Interviewer: The target is the sulfurtransferase complex subunit TusB, from Gammaproteobacteria.

Target sequence: MSTLHIINQSPFGSTSLEQCLSVCLDGDSILFTQDGVLVLQNQAALAALKVDYYVLTEDAQARGLEQALSKSEAKAAGYDDFVMLVCSHKNSVTWS

Starting nanobody: QVQLQESGGGLVQPGGSLRLSCAASGDGFEYMVVGWYRQAPGHQRELVAVKPLSGSTKYTESVKGRFTISRDNARKMVYLQMNSLKPEDTAVYYCNALWIYYDDYLVEITFYWGQGTQVTVSS

This is the structural model for those sequences.
């Protein structure tokens, strides 16, 4: 476990995810927060991911994406899970 | 901003107990997640226990039922009660405070670390 990458920008208006994936290493994880949870509406981007990834449940709910999350392959993460992800990785990087 | 200082480490026989203490100074301790990490020689630092502001306390599997984290906000202290100690628990133990700032636009994560206290479990 090495780096937790936090993506808080929409894939529809930012290249943050593409930039993040260019430097991801084995053992890294991605957590989508805020507008980053809009990745749930881009199934091609999700299908291309080869690292563990999570979506913050509260941000998905705030954007009406709870059902999209439940039907996706993404792991749902509440605030307690967010704390555990931060604590279980050596570093955190926010792509904003 | 907090500064953290551990104490209570030492040499103990297998099966013994130790209580680690961590004194915090500075501002904001009560708004931070607290935890204990450990690092054995030649290994990466690993999480031992974390106590969130709300929600359940979590422990790494190897210490469940043996270790207990607690905190005293009035005294700005974090504790780790370590029972039934084993040789594999030998490590430098670090107190940790985690501040997460989270709003609609920004996520900031800051760890504050102590200097560490050595725990040695040896027969």
């Amino acid at each position: 476990m090495s780096t937790l990458h936090i993506i808080n920008q929409s894939p529809f208006g930012s290249t943050s995810l593409e930039q993040c994936l260019s430097v991801c290493l084995d053992g890294d994880s991605i957590l989508f927060t805020q507008d980053g949870v809009l990745v749930l509406q881009n199934q091609a981007a999700l299908a291309a991911l080869k690292v563990d990834y999570y979506v913050l449940t509260e941000d998905a709910q705030a954007r009406g994406l709870e059902q999209a999350l439940s039907k996706s392959e993404a792991k749902a993460a509440g605030y307690d899970d967010f704390v555990m992800l931060v604590c279980s990785h050596k570093n955190s990087v926010t792509w904003s | 901003q907090v500064q953290l200082q551990e104490s209570g480490g030492g040499l103990v026989q297998p099966g013994g107990s130790l209580r680690l203490s961590c004194a915090a100074s500075g501002d904001g301790f009560e708004y931070m997640v607290v935890g204990w990490y450990r690092q054995a020689p030649g290994h990466q630092r690993e999480l031992v226990a974390v106590k969130p502001l709300s929600g359940s306390t979590k422990y790494t599997e190897s210490v469940k039922g043996r270790f207990t984290i607690s905190r005293d906000n009035a005294r700005k202290m974090v504790y780790l009660q370590m029972n039934s100690l084993k040789p594999e628990d030998t490590a430098v133990y670090y107190c940790n405070a985690l501040w997460i700032y989270y709003d609609d636009y920004l996520v900031e994560i800051t760890f504050y670390w102590g200097q560490g206290t050595q725990v040695t479990v040896s027969s």

Designer: Every structure and binding change here is a computational prediction, not an observation.

Interviewer: Numbering sequentially along each chain, what does Tyr102→Arg/Leu106→Gln do in the binder's CDR3?

Designer: It ranks about level with the start. Tyr102 rests against the target's Gln34 and Leu56 and hydrogen-bonds to its Asp59. Arginine trades that for a salt bridge to Asp59, apparently an even exchange, while Gln106 adds a backbone hydrogen bond with Gln34. Neither mutation is kept.

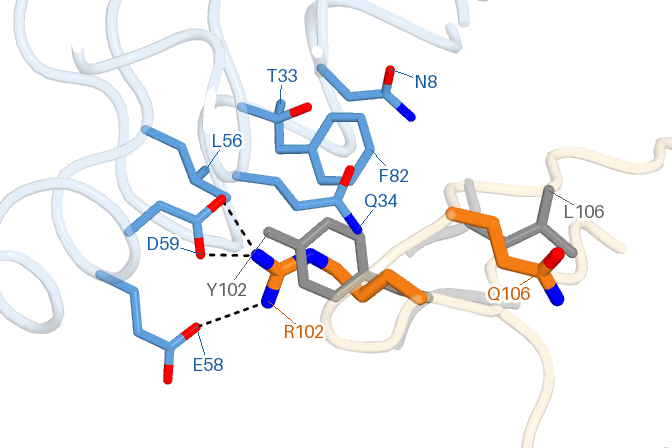
Tyr102→Arg/Leu106→Gln near the target's Gln34, Leu56 and Asp59, with old side chains gray, new ones orange and target residues blue. Throughout, dashed lines are the polar contacts of just the one model drawn; a bond that most other predictions lack is treated as absent in the text.

Interviewer: What about Val50→Leu/Lys58→Trp/Ile100→Ser/Asp103→Thr?

Designer: It ranks far worse. In the parent sequence, CDR2's Val50 and Lys58 contact the target's Met84, Ile100 covers its Phe82 and Val83, and Asp103 makes a backbone hydrogen bond with its Gln34. The variant cannot be placed reliably, so blame is hard to assign.

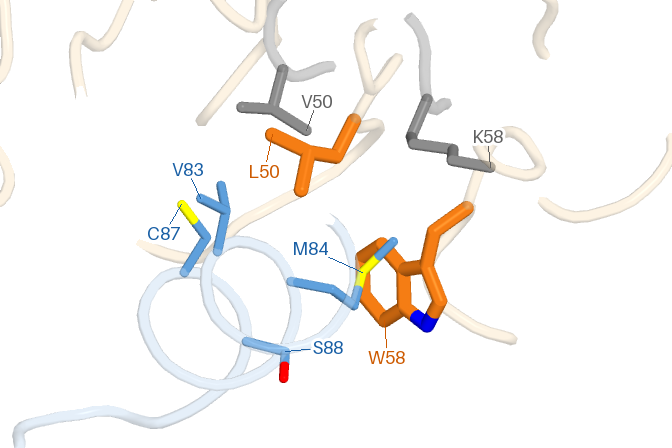
Val50→Leu/Lys58→Trp beside the target's Val83, Met84 and Cys87.

Interviewer: And Leu106→Met/Ile109→Met in CDR3?

Designer: Predicted binding is weaker. Position 106 only grazes the target's Gln34 either way. Ile109 sits against the target's Phe82 and Val86; methionine keeps Val86 and reaches Ile6 and Ser92, but leaves Phe82. That aromatic neighbor may matter more than the extra reach.

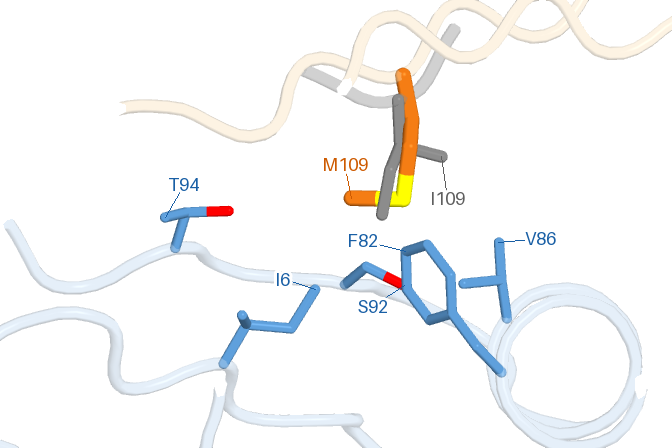
Ile109→Met among the target's Ile6, Phe82, Val86 and Ser92.

Interviewer: How does Asp104→Val/Phe111→Ser fare?

Designer: The ranking hardly moves, and the parent sequence stays. Position 104 remains peripheral, while serine gives up Phe111's contact with the target's Val86, suggesting that this CDR3 ring is dispensable.

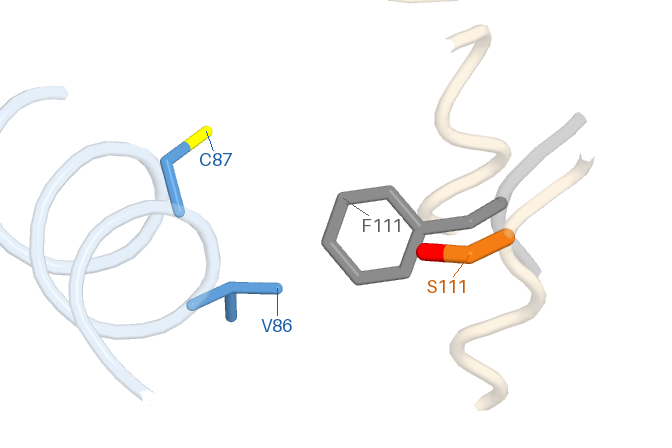
Phe111→Ser near the target's Val86 and Cys87.

Interviewer: What happens with Ser56→Tyr/Tyr102→Ser?

Designer: It comes out behind in the prediction. CDR2 position 56 still just brushes the target's Asp80. Ser102, probably too short, loses the target's Leu56 and Asp59 and scarcely meets Gln34. The binder's framework Tyr37 also loses its hydrogen bond to the backbone of target Cys87.

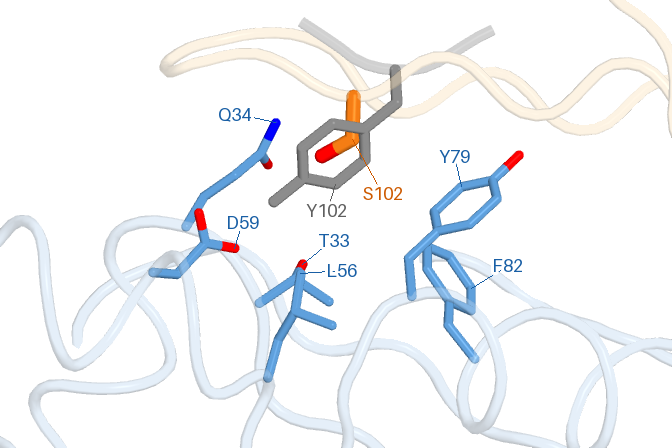
Tyr102→Ser facing the target's Gln34, Leu56 and Asp59.

Interviewer: Take Lys58→Val/Asp103→His/Val107→Pro/Ile109→Leu.

Designer: This ranks much worse, with no dependable binding arrangement. The original residues contact the target's Met84, Gln34, Phe82 and Val86, with Val107 lying loosely near its Ile6 and Thr94. Proline restricts the backbone and removes an amide hydrogen, which could disturb CDR3, but any of these mutations might be responsible.

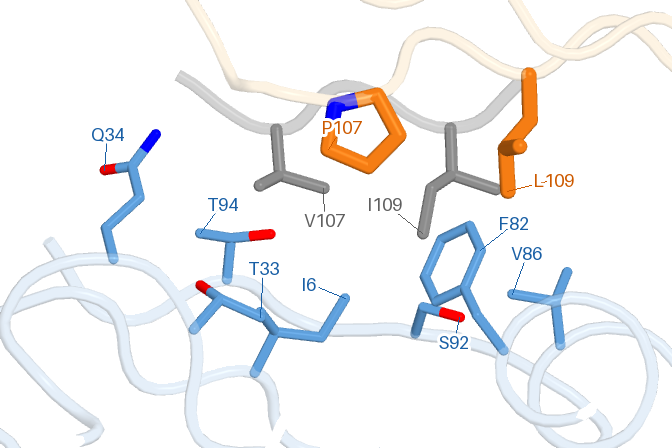
Ile109→Leu/Val107→Pro near the target's Ile6, Phe82, Val86 and Thr94.

Interviewer: And Asp104→Gly/Ile109→Val?

Designer: The pair is expected to hurt. Gly104 stays marginal, and the shorter Val109 touches the target's Val86 and Ser92 but not Phe82. The binder's Val50 and Val107 pick up target Cys87 and Ile6, respectively, apparently without making up the difference.

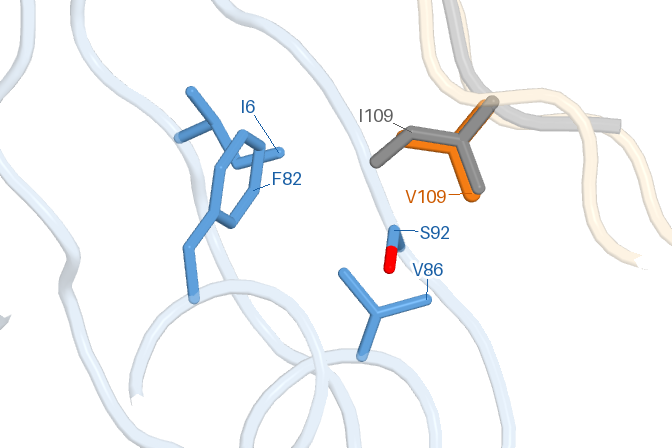
Ile109→Val beside the target's Phe82, Val86 and Ser92.

Interviewer: What does Pro52→Phe/Phe111→His do?

Designer: It ranks better and becomes the parent sequence. CDR2's Pro52 has no lasting target contact, whereas phenylalanine lies across the target's Asp80, Val83 and Met84. His111 loosens the contact with target Val86, and the binder's Leu47 takes over from Val50 against Met84. Covering that largely hydrophobic helical surface is the likely gain, though Phe52 is never tested alone.

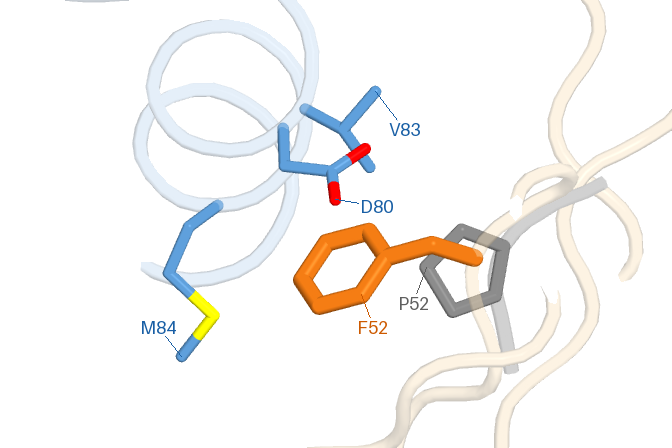
Pro52→Phe against the target's Asp80, Val83 and Met84.

Interviewer: From there, Val107→Leu/His111→Val?

Designer: That ranks worse. In this parent sequence, Val107 contacts the target's Ile6 and makes a backbone hydrogen bond with its Thr94. Leucine keeps Ile6 and adds Phe82 but loses the bond; position 111 stays marginal. Despite some new contacts elsewhere, the binder's Tyr37 loses its hydrogen bond, Leu47 leaves target Cys87 and Lys58 leaves target Met84, suggesting a shifted fit.

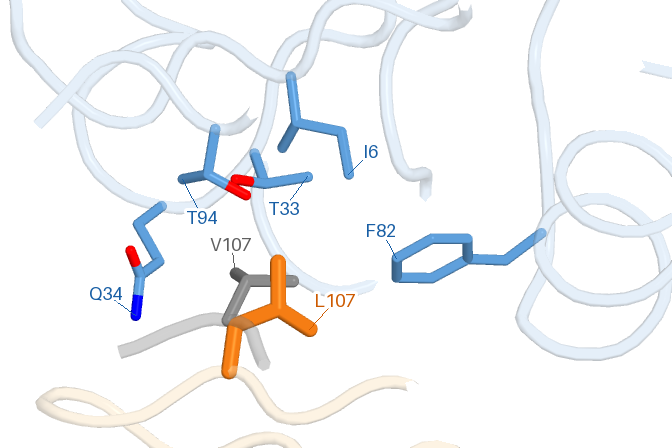
Val107→Leu near the target's Ile6, Phe82 and Thr94.

Interviewer: How about Ser54→Gln/Leu106→Arg?

Designer: Predicted binding is essentially unchanged, so neither is kept. CDR2 position 54 only skims the target's Asp80, before and after. Arg106 gains a backbone hydrogen bond with target Gln34, while the binder's Tyr102 slips off target Thr33.

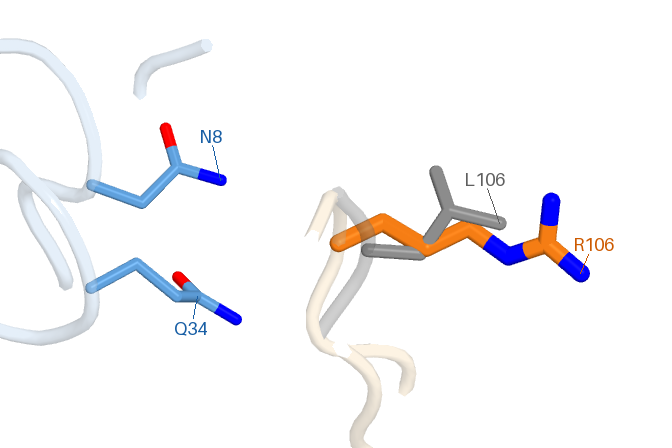
Leu106→Arg beside the target's Asn8 and Gln34.

Interviewer: And Tyr102→Pro/Asp104→Ser?

Designer: This variant falls behind in the prediction. Tyr102 here touches the target's Thr33, Gln34, Leu56 and Phe82 and bonds to Asp59; proline retains only a faint touch on Gln34, and Ser104 drifts clear. The binder's Asp103 and Val107 also lose their backbone hydrogen bonds, so the damage seems to spread along the loop.

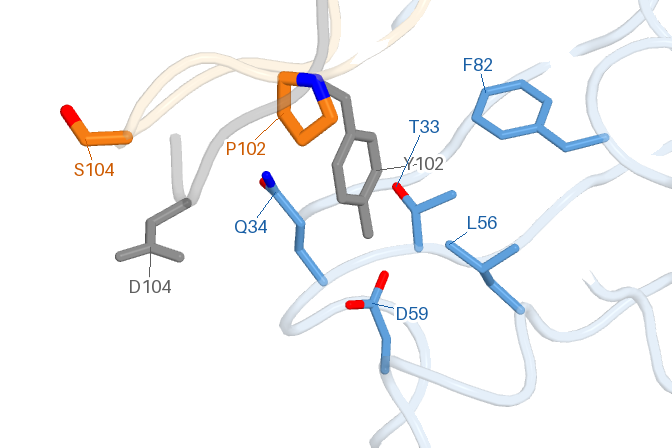
Tyr102→Pro/Asp104→Ser near the target's Thr33, Gln34, Leu56 and Asp59.

Interviewer: What of Ser56→Thr/Tyr102→Arg?

Designer: It ties, roughly, with the parent sequence, which stays. Thr56 loses serine's hydrogen bond to the target's Asp80, and Arg102 again replaces tyrosine's contacts with a salt bridge to target Asp59. Reaching that carboxylate may be what separates tyrosine and arginine from serine and proline.

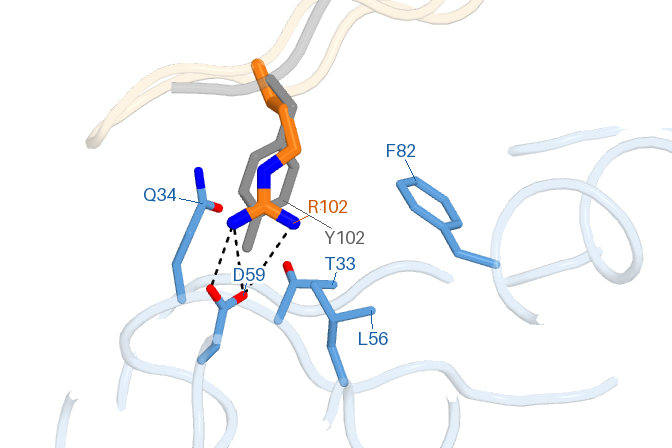
Tyr102→Arg near the target's Leu56, Asp59 and Phe82.

Interviewer: What follows from Asp103→Gly/Asp104→Gly?

Designer: No appreciable change in rank, and no new parent sequence. The backbone hydrogen bond with the target's Gln34 moves from binder position 103 to 104, and Tyr102 gains a bond to Gln34's backbone. Neither acidic side chain appears necessary.

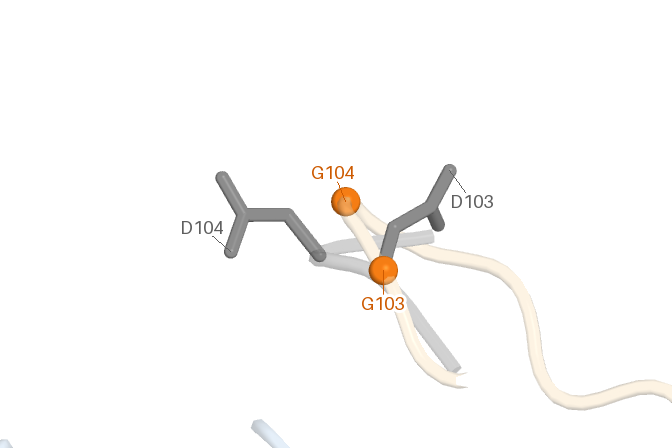
Asp103→Gly/Asp104→Gly, with no target residue close enough to draw.

Interviewer: And Tyr105→Gln/Ile109→Gln?

Designer: Predicted binding is far weaker, and the complex becomes uncertain. Tyr105 only brushes the target's Asn8 and Gln34, but Ile109 sits on its Phe82 and Val86. A polar amide on that hydrophobic patch is the likelier culprit.

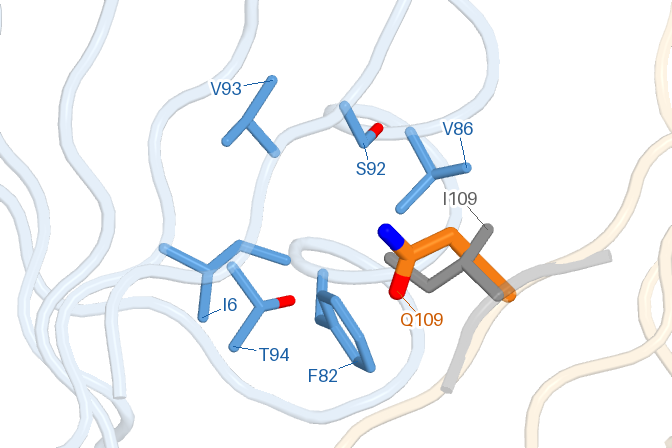
Ile109→Gln among the target's Ile6, Phe82 and Val86.

Interviewer: How does Lys58→Glu/Asp104→Pro/Tyr105→Gly/Leu106→Tyr compare?

Designer: It comes out ahead in the prediction, and all of these mutations carry forward. Glu58 keeps the contact with target Met84 despite the reversed charge. Pro104 and Tyr106 touch the target only lightly, but Gly105 makes a backbone hydrogen bond with its Gln34, and Ile109 gains its Ile6. Proline's stiffness beside glycine's freedom may suit this bend, though no mutation can be credited individually.

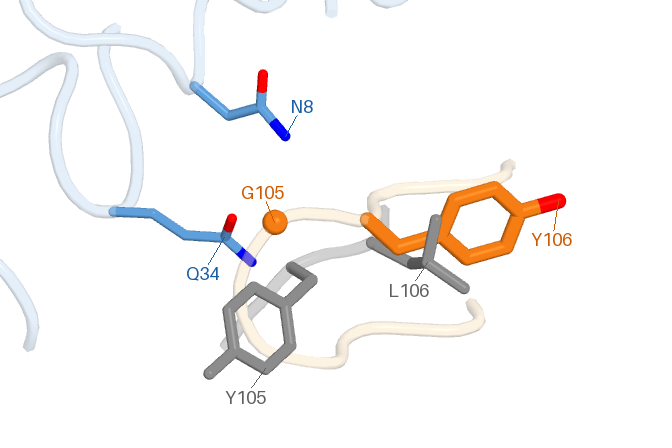
Tyr105→Gly/Leu106→Tyr beside the target's Asn8 and Gln34.

Interviewer: What about Glu58→Ile/Ile100→Tyr/Tyr106→Asn/Ile109→Gln?

Designer: It ranks far below the parent sequence and has no trustworthy placement. Both isoleucines originally contact the target's Phe82, with Ile109 also meeting its Ile6, Val86 and Ser92. Bulk at 100 and polarity at 109 could both disrupt that cluster, though the changes at 58, by target Met84, and at the peripheral 106 may contribute.

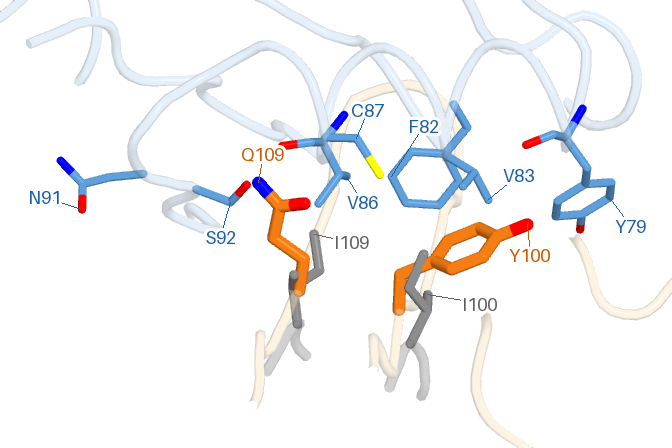
Ile109→Gln/Ile100→Tyr laid onto the earlier design's pose, near the target's Phe82, Val83 and Val86.

Interviewer: And Ser56→Gly/Tyr101→Leu?

Designer: These are expected to help, and both are kept. Gly56 gives up what is by now a faint touch on the target's Asp80, and CDR3 position 101 has no stable target contact with either residue. The contacts don't explain the gain.

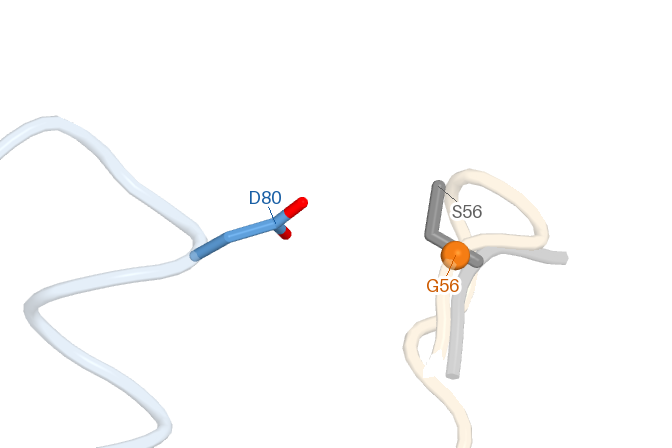
Ser56→Gly near the target's Asp80.

Interviewer: Which design is best overall?

Designer: That last variant, which ranks far better than the start and has a confidently predicted interface. It carries Pro52→Phe/Ser56→Gly/Lys58→Glu/Tyr101→Leu/Asp104→Pro/Tyr105→Gly/Leu106→Tyr/Phe111→His.

Final sequence: QVQLQESGGGLVQPGGSLRLSCAASGDGFEYMVVGWYRQAPGHQRELVAVKFLSGGTEYTESVKGRFTISRDNARKMVYLQMNSLKPEDTAVYYCNALWILYDPGYVEITHYWGQGTQVTVSS

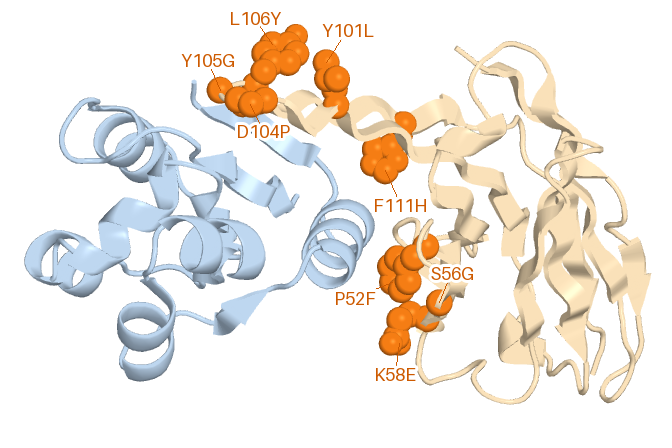
The whole final complex, with the target pale blue, the binder pale orange and side chains that differ from the start as orange spheres.

Interviewer: So what does this target want from a binder?

Designer: The predictions favor hydrophobic cover for the target's helical stretch from Asp80 to Cys87. The binder supplies it with an aromatic ring at 52 and aliphatic side chains at Val33, Leu47, Leu98, Ile100 and Ile109. Its Tyr37 and Ser54 add hydrogen bonds to the target's Cys87 backbone and Asp80, respectively.

Binder position 102 does best with a long hydrogen-bond donor that reaches target Asp59, either tyrosine or arginine. Across 103 to 106, backbone bonds with the target's Gln34 and Asn8 seem to matter more than side-chain contacts. Valine at 107 fits against target Ile6 while keeping a backbone bond with Thr94, and 111 needs no large ring.

The predictions argue against serine or proline at 102 and against replacing Ile100, Val107 or Ile109, especially with a polar residue at 109. Every variant altering those residues that way ranks worse, although each also carries other mutations.